Nanobody substitutions at a helical site on CbpM

A surface that mixes apolar patches with charges of both signs asks two things of a binder: to cover the greasy side chains, and to give each nearby charge either a partner or access to water. The largely helical site on the chaperone modulator CbpM from Noviherbaspirillum poses this problem, and the binder here is a nanobody. Structures and outcomes alike are computed, with no assay behind them.

Target sequence: MDGMTLEAVWLNEGQTCSFLTLIEASGLTGEEVQWLMESGALMPLPLPAPEAEPQPQESLSFPAAALPVARLARRLRDDFELDRAGLALALRLMQRIDTLEQEVARLRARLPVRHGPA

Starting nanobody: QVQLQESGGGLVQAGGSLTLSCAVSGLTLNDASFGWFRQAPGKEREFVAAIFWDVDITYYTDSVKGRFTISRDNAKNTVFLQMNSLKPEDTAVYYCAAVRYGFNTEYYREDSYAYWGQGTQVTVSS

Computed backbone of the complex, before any changes:
């Protein structure tokens, strides 16, 4: 669960979606969303100041950026018949590929691109 | 081979409108997140707008909210920035930027994007 922080999401956007919206728009079950939260693949937003009563699952809020991740998870589950552990692994690997591609791009941009001998 | 090429810049009067295009090759638009950045003379490049991969969820810097719209057209393999109610302070070189997916991207940061276009000049006259 690395690479993205809730602070970064907060800095750029106030858009959120509810737990129910995430389920409906992605096609995941509530149990699958709960598992992805527990594994760190989906991160709910902080709740308002502490209240006297616990909040139900349906009152949980997610950054809007969680929606494409959840939709990808549903596609991976369906295409490969992954169980919860397999799904979390697949998402982690795809996130790692993303990170490596960005690193390769940054390294290539730092290579000398001189046109002297050309 | 991912390439981004901006077009549509030019000179426009204050209050006018302009549409920038970013032609994309080497990426499937739905599998990538895109950003527009701009750099005014003598200033650091700054975030303008972003659009998420897979869905049409967008972000804007405060100074352009309500005036600028980022969008994509998968059939044209092109990302757009519609700029309305232009002001002289919008004068800048505008850059299109992209990253495949963008799972953990701070959308306002330049180093979150792996691919960049060459830029297109927008000049807004008073």

Numbering is sequential along each chain and follows no antibody scheme. At the start, the nanobody's CDR2 loop lies mainly against the target's Ala64 to Arg75 stretch, while CDR3 mainly covers the target helix from Met94 to Gln102. Each design makes one substitution in the parent, meaning the best design so far, and is compared with it.

What happens to predicted binding with Y107N is that it stays about level. Neither tyrosine nor asparagine at this CDR3 position keeps a steady contact with the target, which may be why the ring is dispensable. The pose shifts, bringing binder Asp111 against target Arg106 while binder Arg100 loses its packing on target Glu101. The starting design remains the parent.

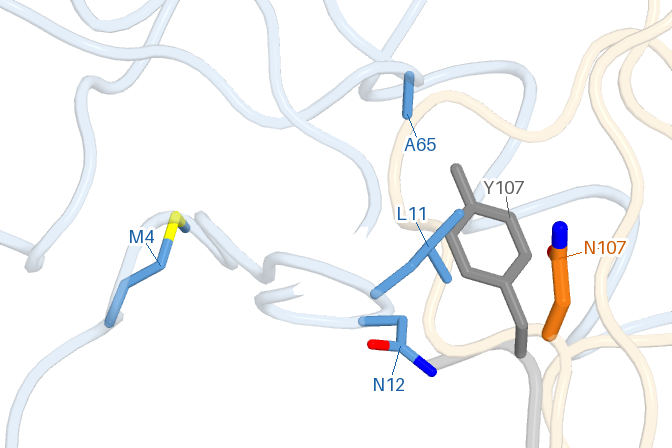
Y107N, with the old side chain in gray, the new one in orange, and target Met4, Leu11, Asn12 and Ala65 in blue. Dashes in these pictures mark polar contacts in a single prediction; the text counts only contacts that most of the models share.

On the matter of F52H, modelled binding improves. In CDR2, Phe52 rests on target Ala64, Ala65 and Pro68, and His52 keeps the latter two in a shifted pose. Binder Asp54 also loses its salt bridge to target Arg75, so the contacts do not explain the gain. Possibly a smaller, more polar ring suits this spot while still offering the proline a flat face. F52H is carried forward.

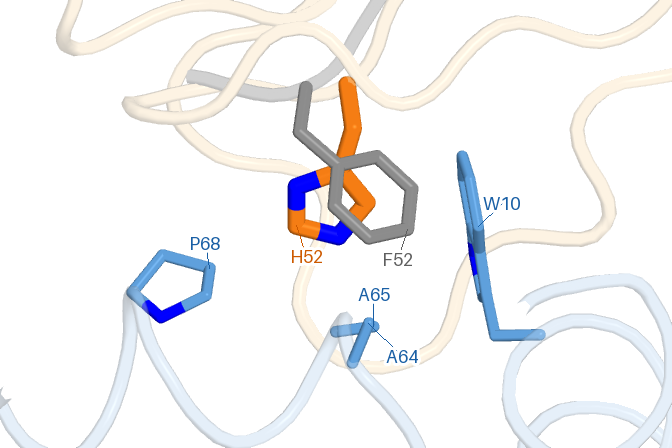
F52H beside target Trp10, Ala64, Ala65 and Pro68.

The V55A variant is predicted to bind the target far less strongly than the parent. Val55 of CDR2 sits against target Pro68, whereas the alanine design has no reliable pose from which to read contacts. Alanine lacks valine's two branching methyl groups, and the likely inference is that their apolar bulk helps seat the loop.

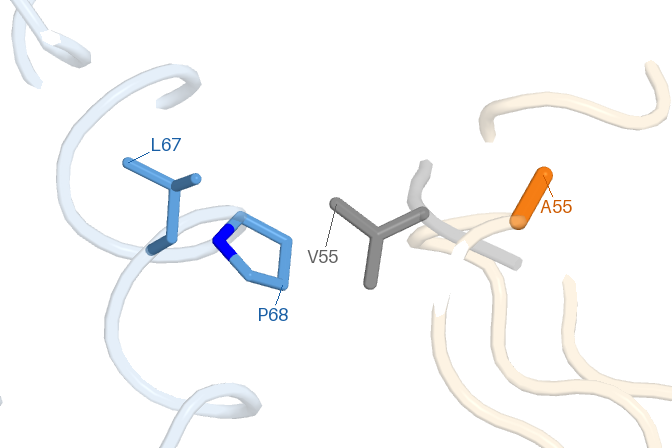
V55A laid onto the parent's pose, with target Leu67 and Pro68.

For the S112A variant, the computed strength of binding persists. Ser112 in CDR3 only grazes target Gln102, and alanine does the same despite some movement of the pose. The serine hydroxyl appears to contribute little in this parent, and the substitution is not kept.

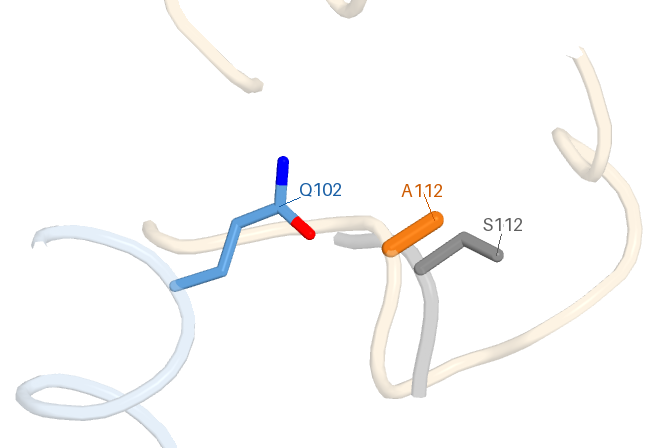
S112A next to target Gln102.

With N104W, what happens to predicted binding is that it goes down. Asn104 in CDR3 has no stable partner on the target. Tryptophan reaches target Ala65, Ala66 and Val69 and forms a hydrogen bond to target Gln95, so the new contacts alone would suggest a gain. The pose also moves, and making room for the large indole may compromise the fit of the surrounding loop. Asn104 stays.

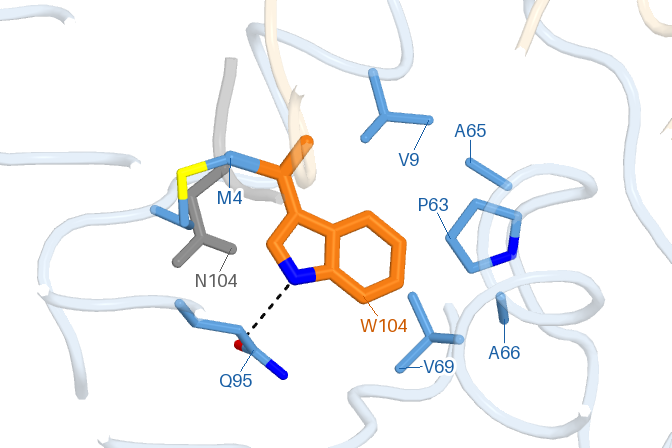
N104W among target residues including Ala65, Ala66, Val69 and Gln95.

As for D54N, modelled binding suffers badly. Asp54 of CDR2 touches target Pro68 and forms a salt bridge with target Arg71; with asparagine, the nanobody cannot be placed with confidence. Because the amide is nearly the same size as the carboxylate but neutral, the result points to the negative charge as the important feature opposite this arginine. The parent keeps its aspartate.

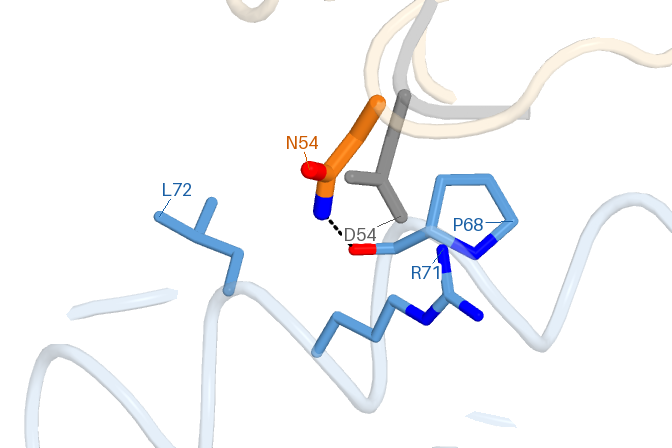
D54N with target Pro68, Arg71 and Leu72.

It seems from the prediction that the D56G variant binds the target far more strongly than the parent. Asp56 makes no lasting contact and Gly56 merely brushes target Glu7, so the effect is probably indirect. In the shifted pose, the backbone of binder Asn30 hydrogen-bonds to target Arg75, binder Asp54 regains its salt bridge to that arginine, and binder Val55 meets target Leu67. In exchange, binder His52 leaves target Ala65, and binder Trp53 leaves target Pro68 and Val69. Glycine allows backbone angles that other residues resist and may let CDR2 settle better, though removal of the charge could also matter. The parent is now F52H/D56G.

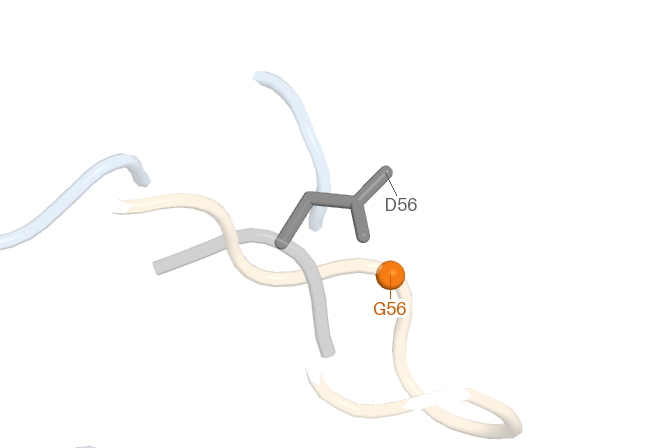
D56G, with no target residue near enough to be drawn.

For the Y113H variant, the expected strength of binding shrinks sharply. Tyr113 in CDR3 lightly touches target Gln102 and Ala105, and histidine keeps only the light touch on Ala105. Other changes follow as the pose moves: binder Tyr101 and Ser112 lose their backbone hydrogen bonds to target Asp98 and Gln102, respectively, although Ser112 now packs against that glutamine. Binder Phe103 also comes off target Leu91. The tyrosine may support the shape of CDR3 more than it grips the target, and it is retained.

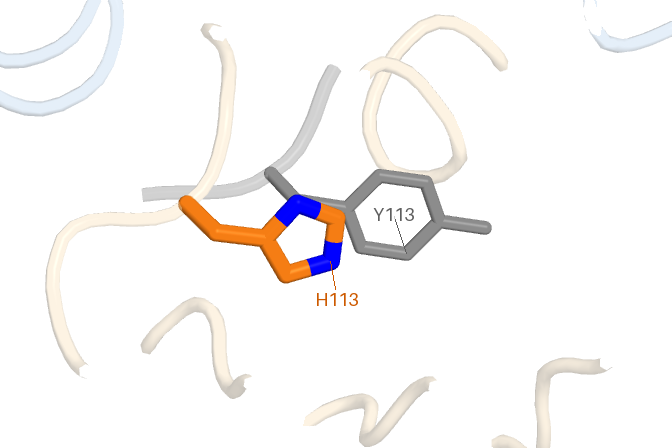
Y113H, with no target residue within drawing distance.

What happens to computed binding with Y101F is that it stays put. Like Tyr101, phenylalanine at this CDR3 position lies against target Met94, Ile97 and Asp98 and hydrogen-bonds to Asp98 through its backbone. None of this requires the hydroxyl, which appears dispensable. Binder Tyr59 picks up a contact with target Gln15 to no evident benefit, and the parent is unchanged.

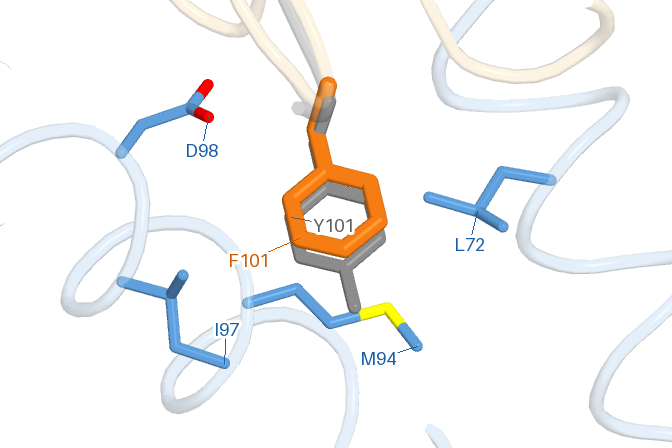
Y101F with target Leu72, Met94, Ile97 and Asp98.

On the matter of V55S, predicted binding suffers heavily. Val55 now covers both Leu67 and Pro68 of the target, and serine holds on to neither. The pose shifts so that binder Trp53 and Asp54 lean on target Pro68, with Trp53 also reaching target Leu72. Meanwhile binder Asn30 loses its hydrogen bond to target Arg75, and binder Tyr101 loses its contact with target Ile97 and its hydrogen bond to target Asp98. Together with V55A, this suggests that a small side chain, polar or not, cannot replace the valine, which stays.

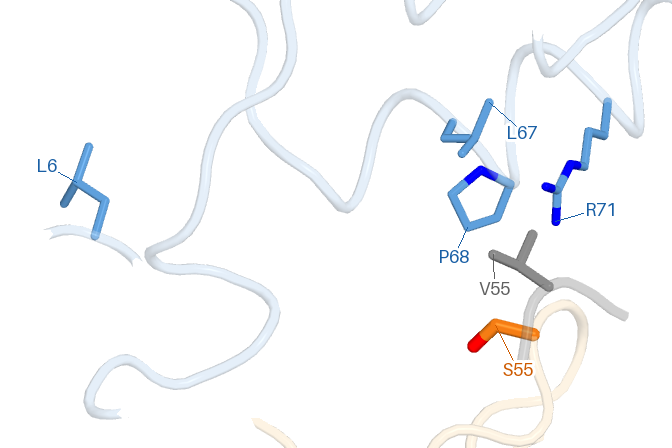
V55S near target Leu6, Leu67, Pro68 and Arg71.

The H52K variant seems, as modelled, to bind much less strongly than the parent. His52 rests on target Pro68, but lysine finds no steady partner. In the altered pose, binder Trp53 moves onto that proline and binder Val55 onto target Arg71. A flexible, charged chain is probably a poor substitute for the flat ring that both histidine and phenylalanine present to the proline. His52 is kept.

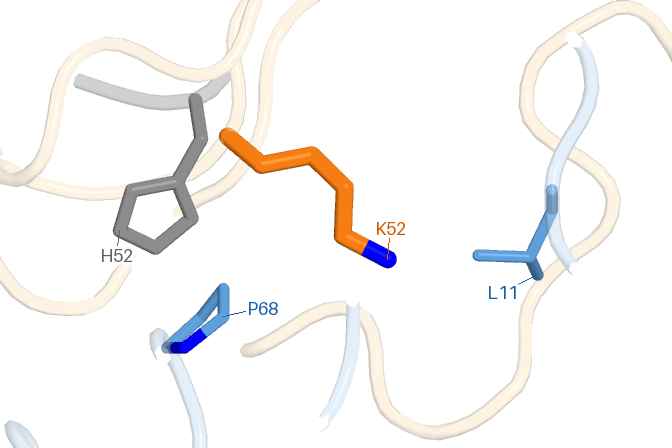
H52K with target Leu11 and Pro68.

For the Y59S variant, the predicted strength of binding holds about steady. Tyr59 in CDR2 just skims target Leu11, while serine contacts target Trp10 and hydrogen-bonds to target Asn12. These additions bring no clear advantage, perhaps because a hydrogen bond at the rim of an interface largely replaces one with water. The substitution is not carried forward.

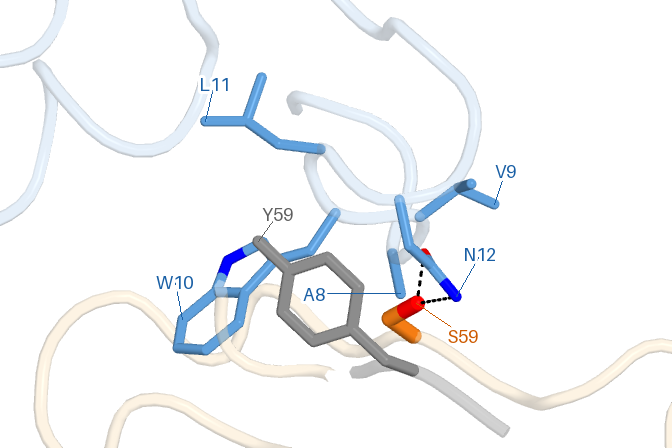
Y59S alongside target residues including Trp10, Leu11 and Asn12.

With A114S, what happens to modelled binding is that it remains much the same. Ala114 in CDR3 sits against target Glu101 and Gln102. Serine keeps the first contact and trades the second for a hydrogen bond to the glutamine's backbone, while binder Ile57 gains a contact with target Trp10. Either small side chain appears to fit, and the parent keeps alanine.

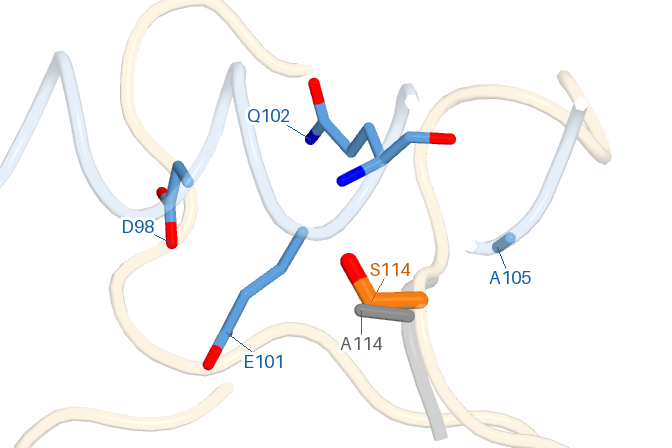
A114S with target Asp98, Glu101, Gln102 and Ala105.

In the case of Y101K, computed binding suffers greatly. The parent's Tyr101 lies across target Met94, Ile97 and Asp98, but the lysine design yields no trustworthy pose. A positive charge might look attractive beside the aspartate, yet the methionine and isoleucine form an apolar surface that a ring probably covers much better. Tyr101 stays.

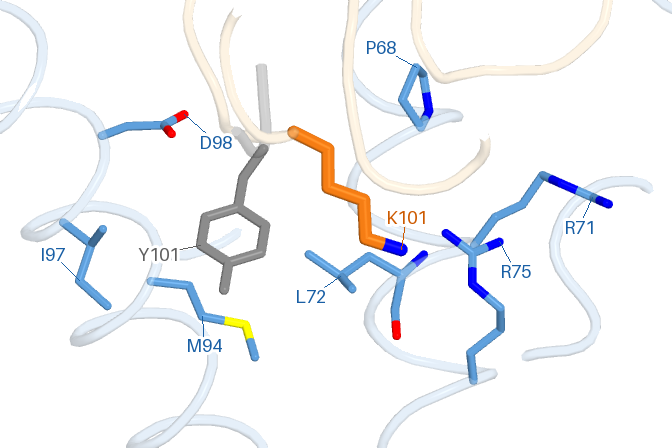
Y101K laid onto the parent's pose, with target residues including Leu72, Met94, Ile97 and Asp98.

It appears from the prediction that the Y101R variant binds far less strongly than the parent. Arginine forms a salt bridge with target Asp98, but gives up the tyrosine's packing on target Met94, Ile97 and Asp98 along with the backbone hydrogen bond. As the pose shifts, binder Phe103 gains contact with that aspartate, binder Asn30 and Asp31 lose their bonds to target Arg75, and binder Val55 leaves target Leu67. The new charge pair apparently cannot repay these losses, and the design is set aside.

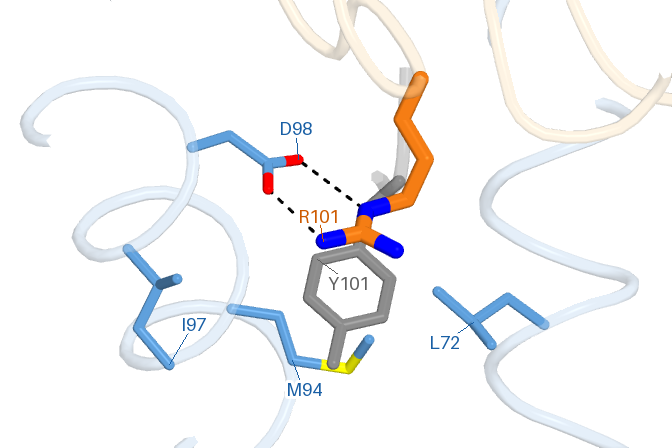
Y101R beside target Leu72, Met94, Ile97 and Asp98.

For the Y101S variant, the expected strength of binding shrinks steeply. No dependable pose emerges to compare with the tyrosine's hold on target Met94, Ile97 and Asp98. Serine offers a hydroxyl without a ring, the reverse of the tolerated phenylalanine, which supports the inference that aromatic bulk is what matters here. The parent again keeps Tyr101.

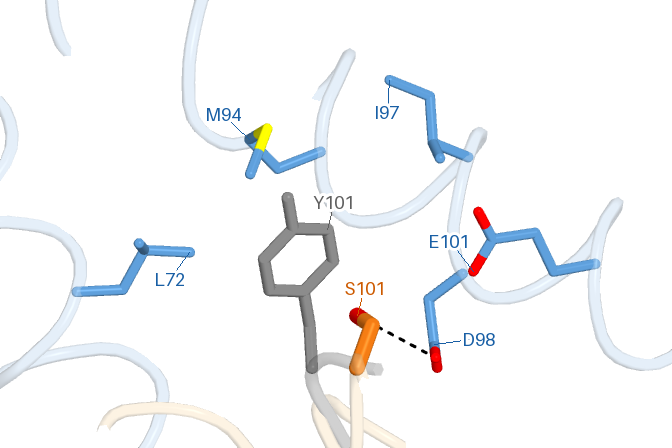
Y101S with target Leu72, Met94, Ile97, Asp98 and Glu101.

What happens to predicted binding with S112T is that it holds level. In the current parent, Ser112 hydrogen-bonds to target Gln102 through its backbone, and threonine preserves that bond. As with the earlier alanine, the choice among small side chains seems to matter little, so the parent stands.

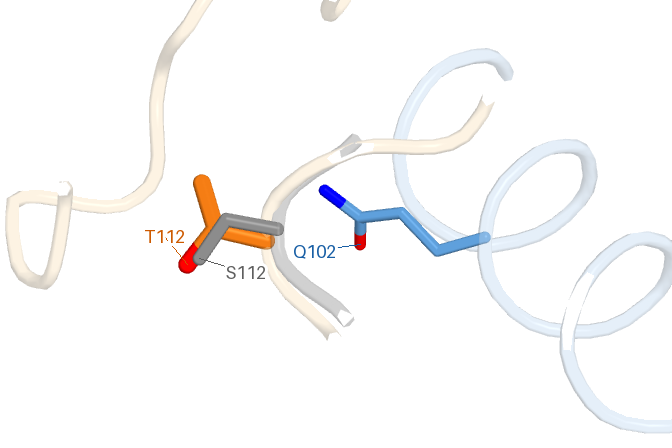
S112T next to target Gln102.

The best design overall is F52H/D56G, which is predicted to bind far more strongly than the starting nanobody.

Final sequence: QVQLQESGGGLVQAGGSLTLSCAVSGLTLNDASFGWFRQAPGKEREFVAAIHWDVGITYYTDSVKGRFTISRDNAKNTVFLQMNSLKPEDTAVYYCAAVRYGFNTEYYREDSYAYWGQGTQVTVSS

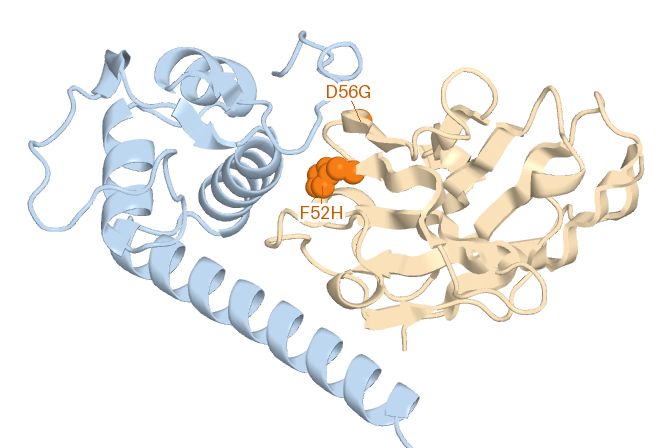
The whole final complex, with the target in pale blue, the binder in pale orange, and the substituted positions 52 and 56 as orange spheres.

The predictions favor a binder that covers two apolar patches on CbpM and pairs with the charges beside them. At target Leu67 and Pro68, they favor a ring at binder position 52, histidine over phenylalanine, and the branched apolar side chain of Val55. Target Arg71 and Arg75 call for a negative charge at binder position 54, with Asn30 and Asp31 of CDR1 also engaging Arg75. Glycine is preferred to aspartate at binder position 56, probably for the loop shape it permits.

At target Met94, Ile97 and Asp98, the predictions favor an aromatic residue at binder position 101, either tyrosine or phenylalanine. Binder Phe103 spans both patches, the backbone of binder residues 101 to 103 bonds to target Asp98, and binder Arg100 and Tyr115 engage target Glu101, although of these positions only 101 is tested by substitution. Binder Tyr113 is worth preserving despite its scant contact, while binder positions 59, 107, 112 and 114 tolerate the substitutions tried. The changes to avoid in the binder, as modelled, are shrinking Val55, neutralizing Asp54, putting a positively charged chain in place of the ring at 52 or 101, cutting 101 down to serine, exchanging Tyr113 for histidine, and adding tryptophan at 104 on the strength of extra contacts alone.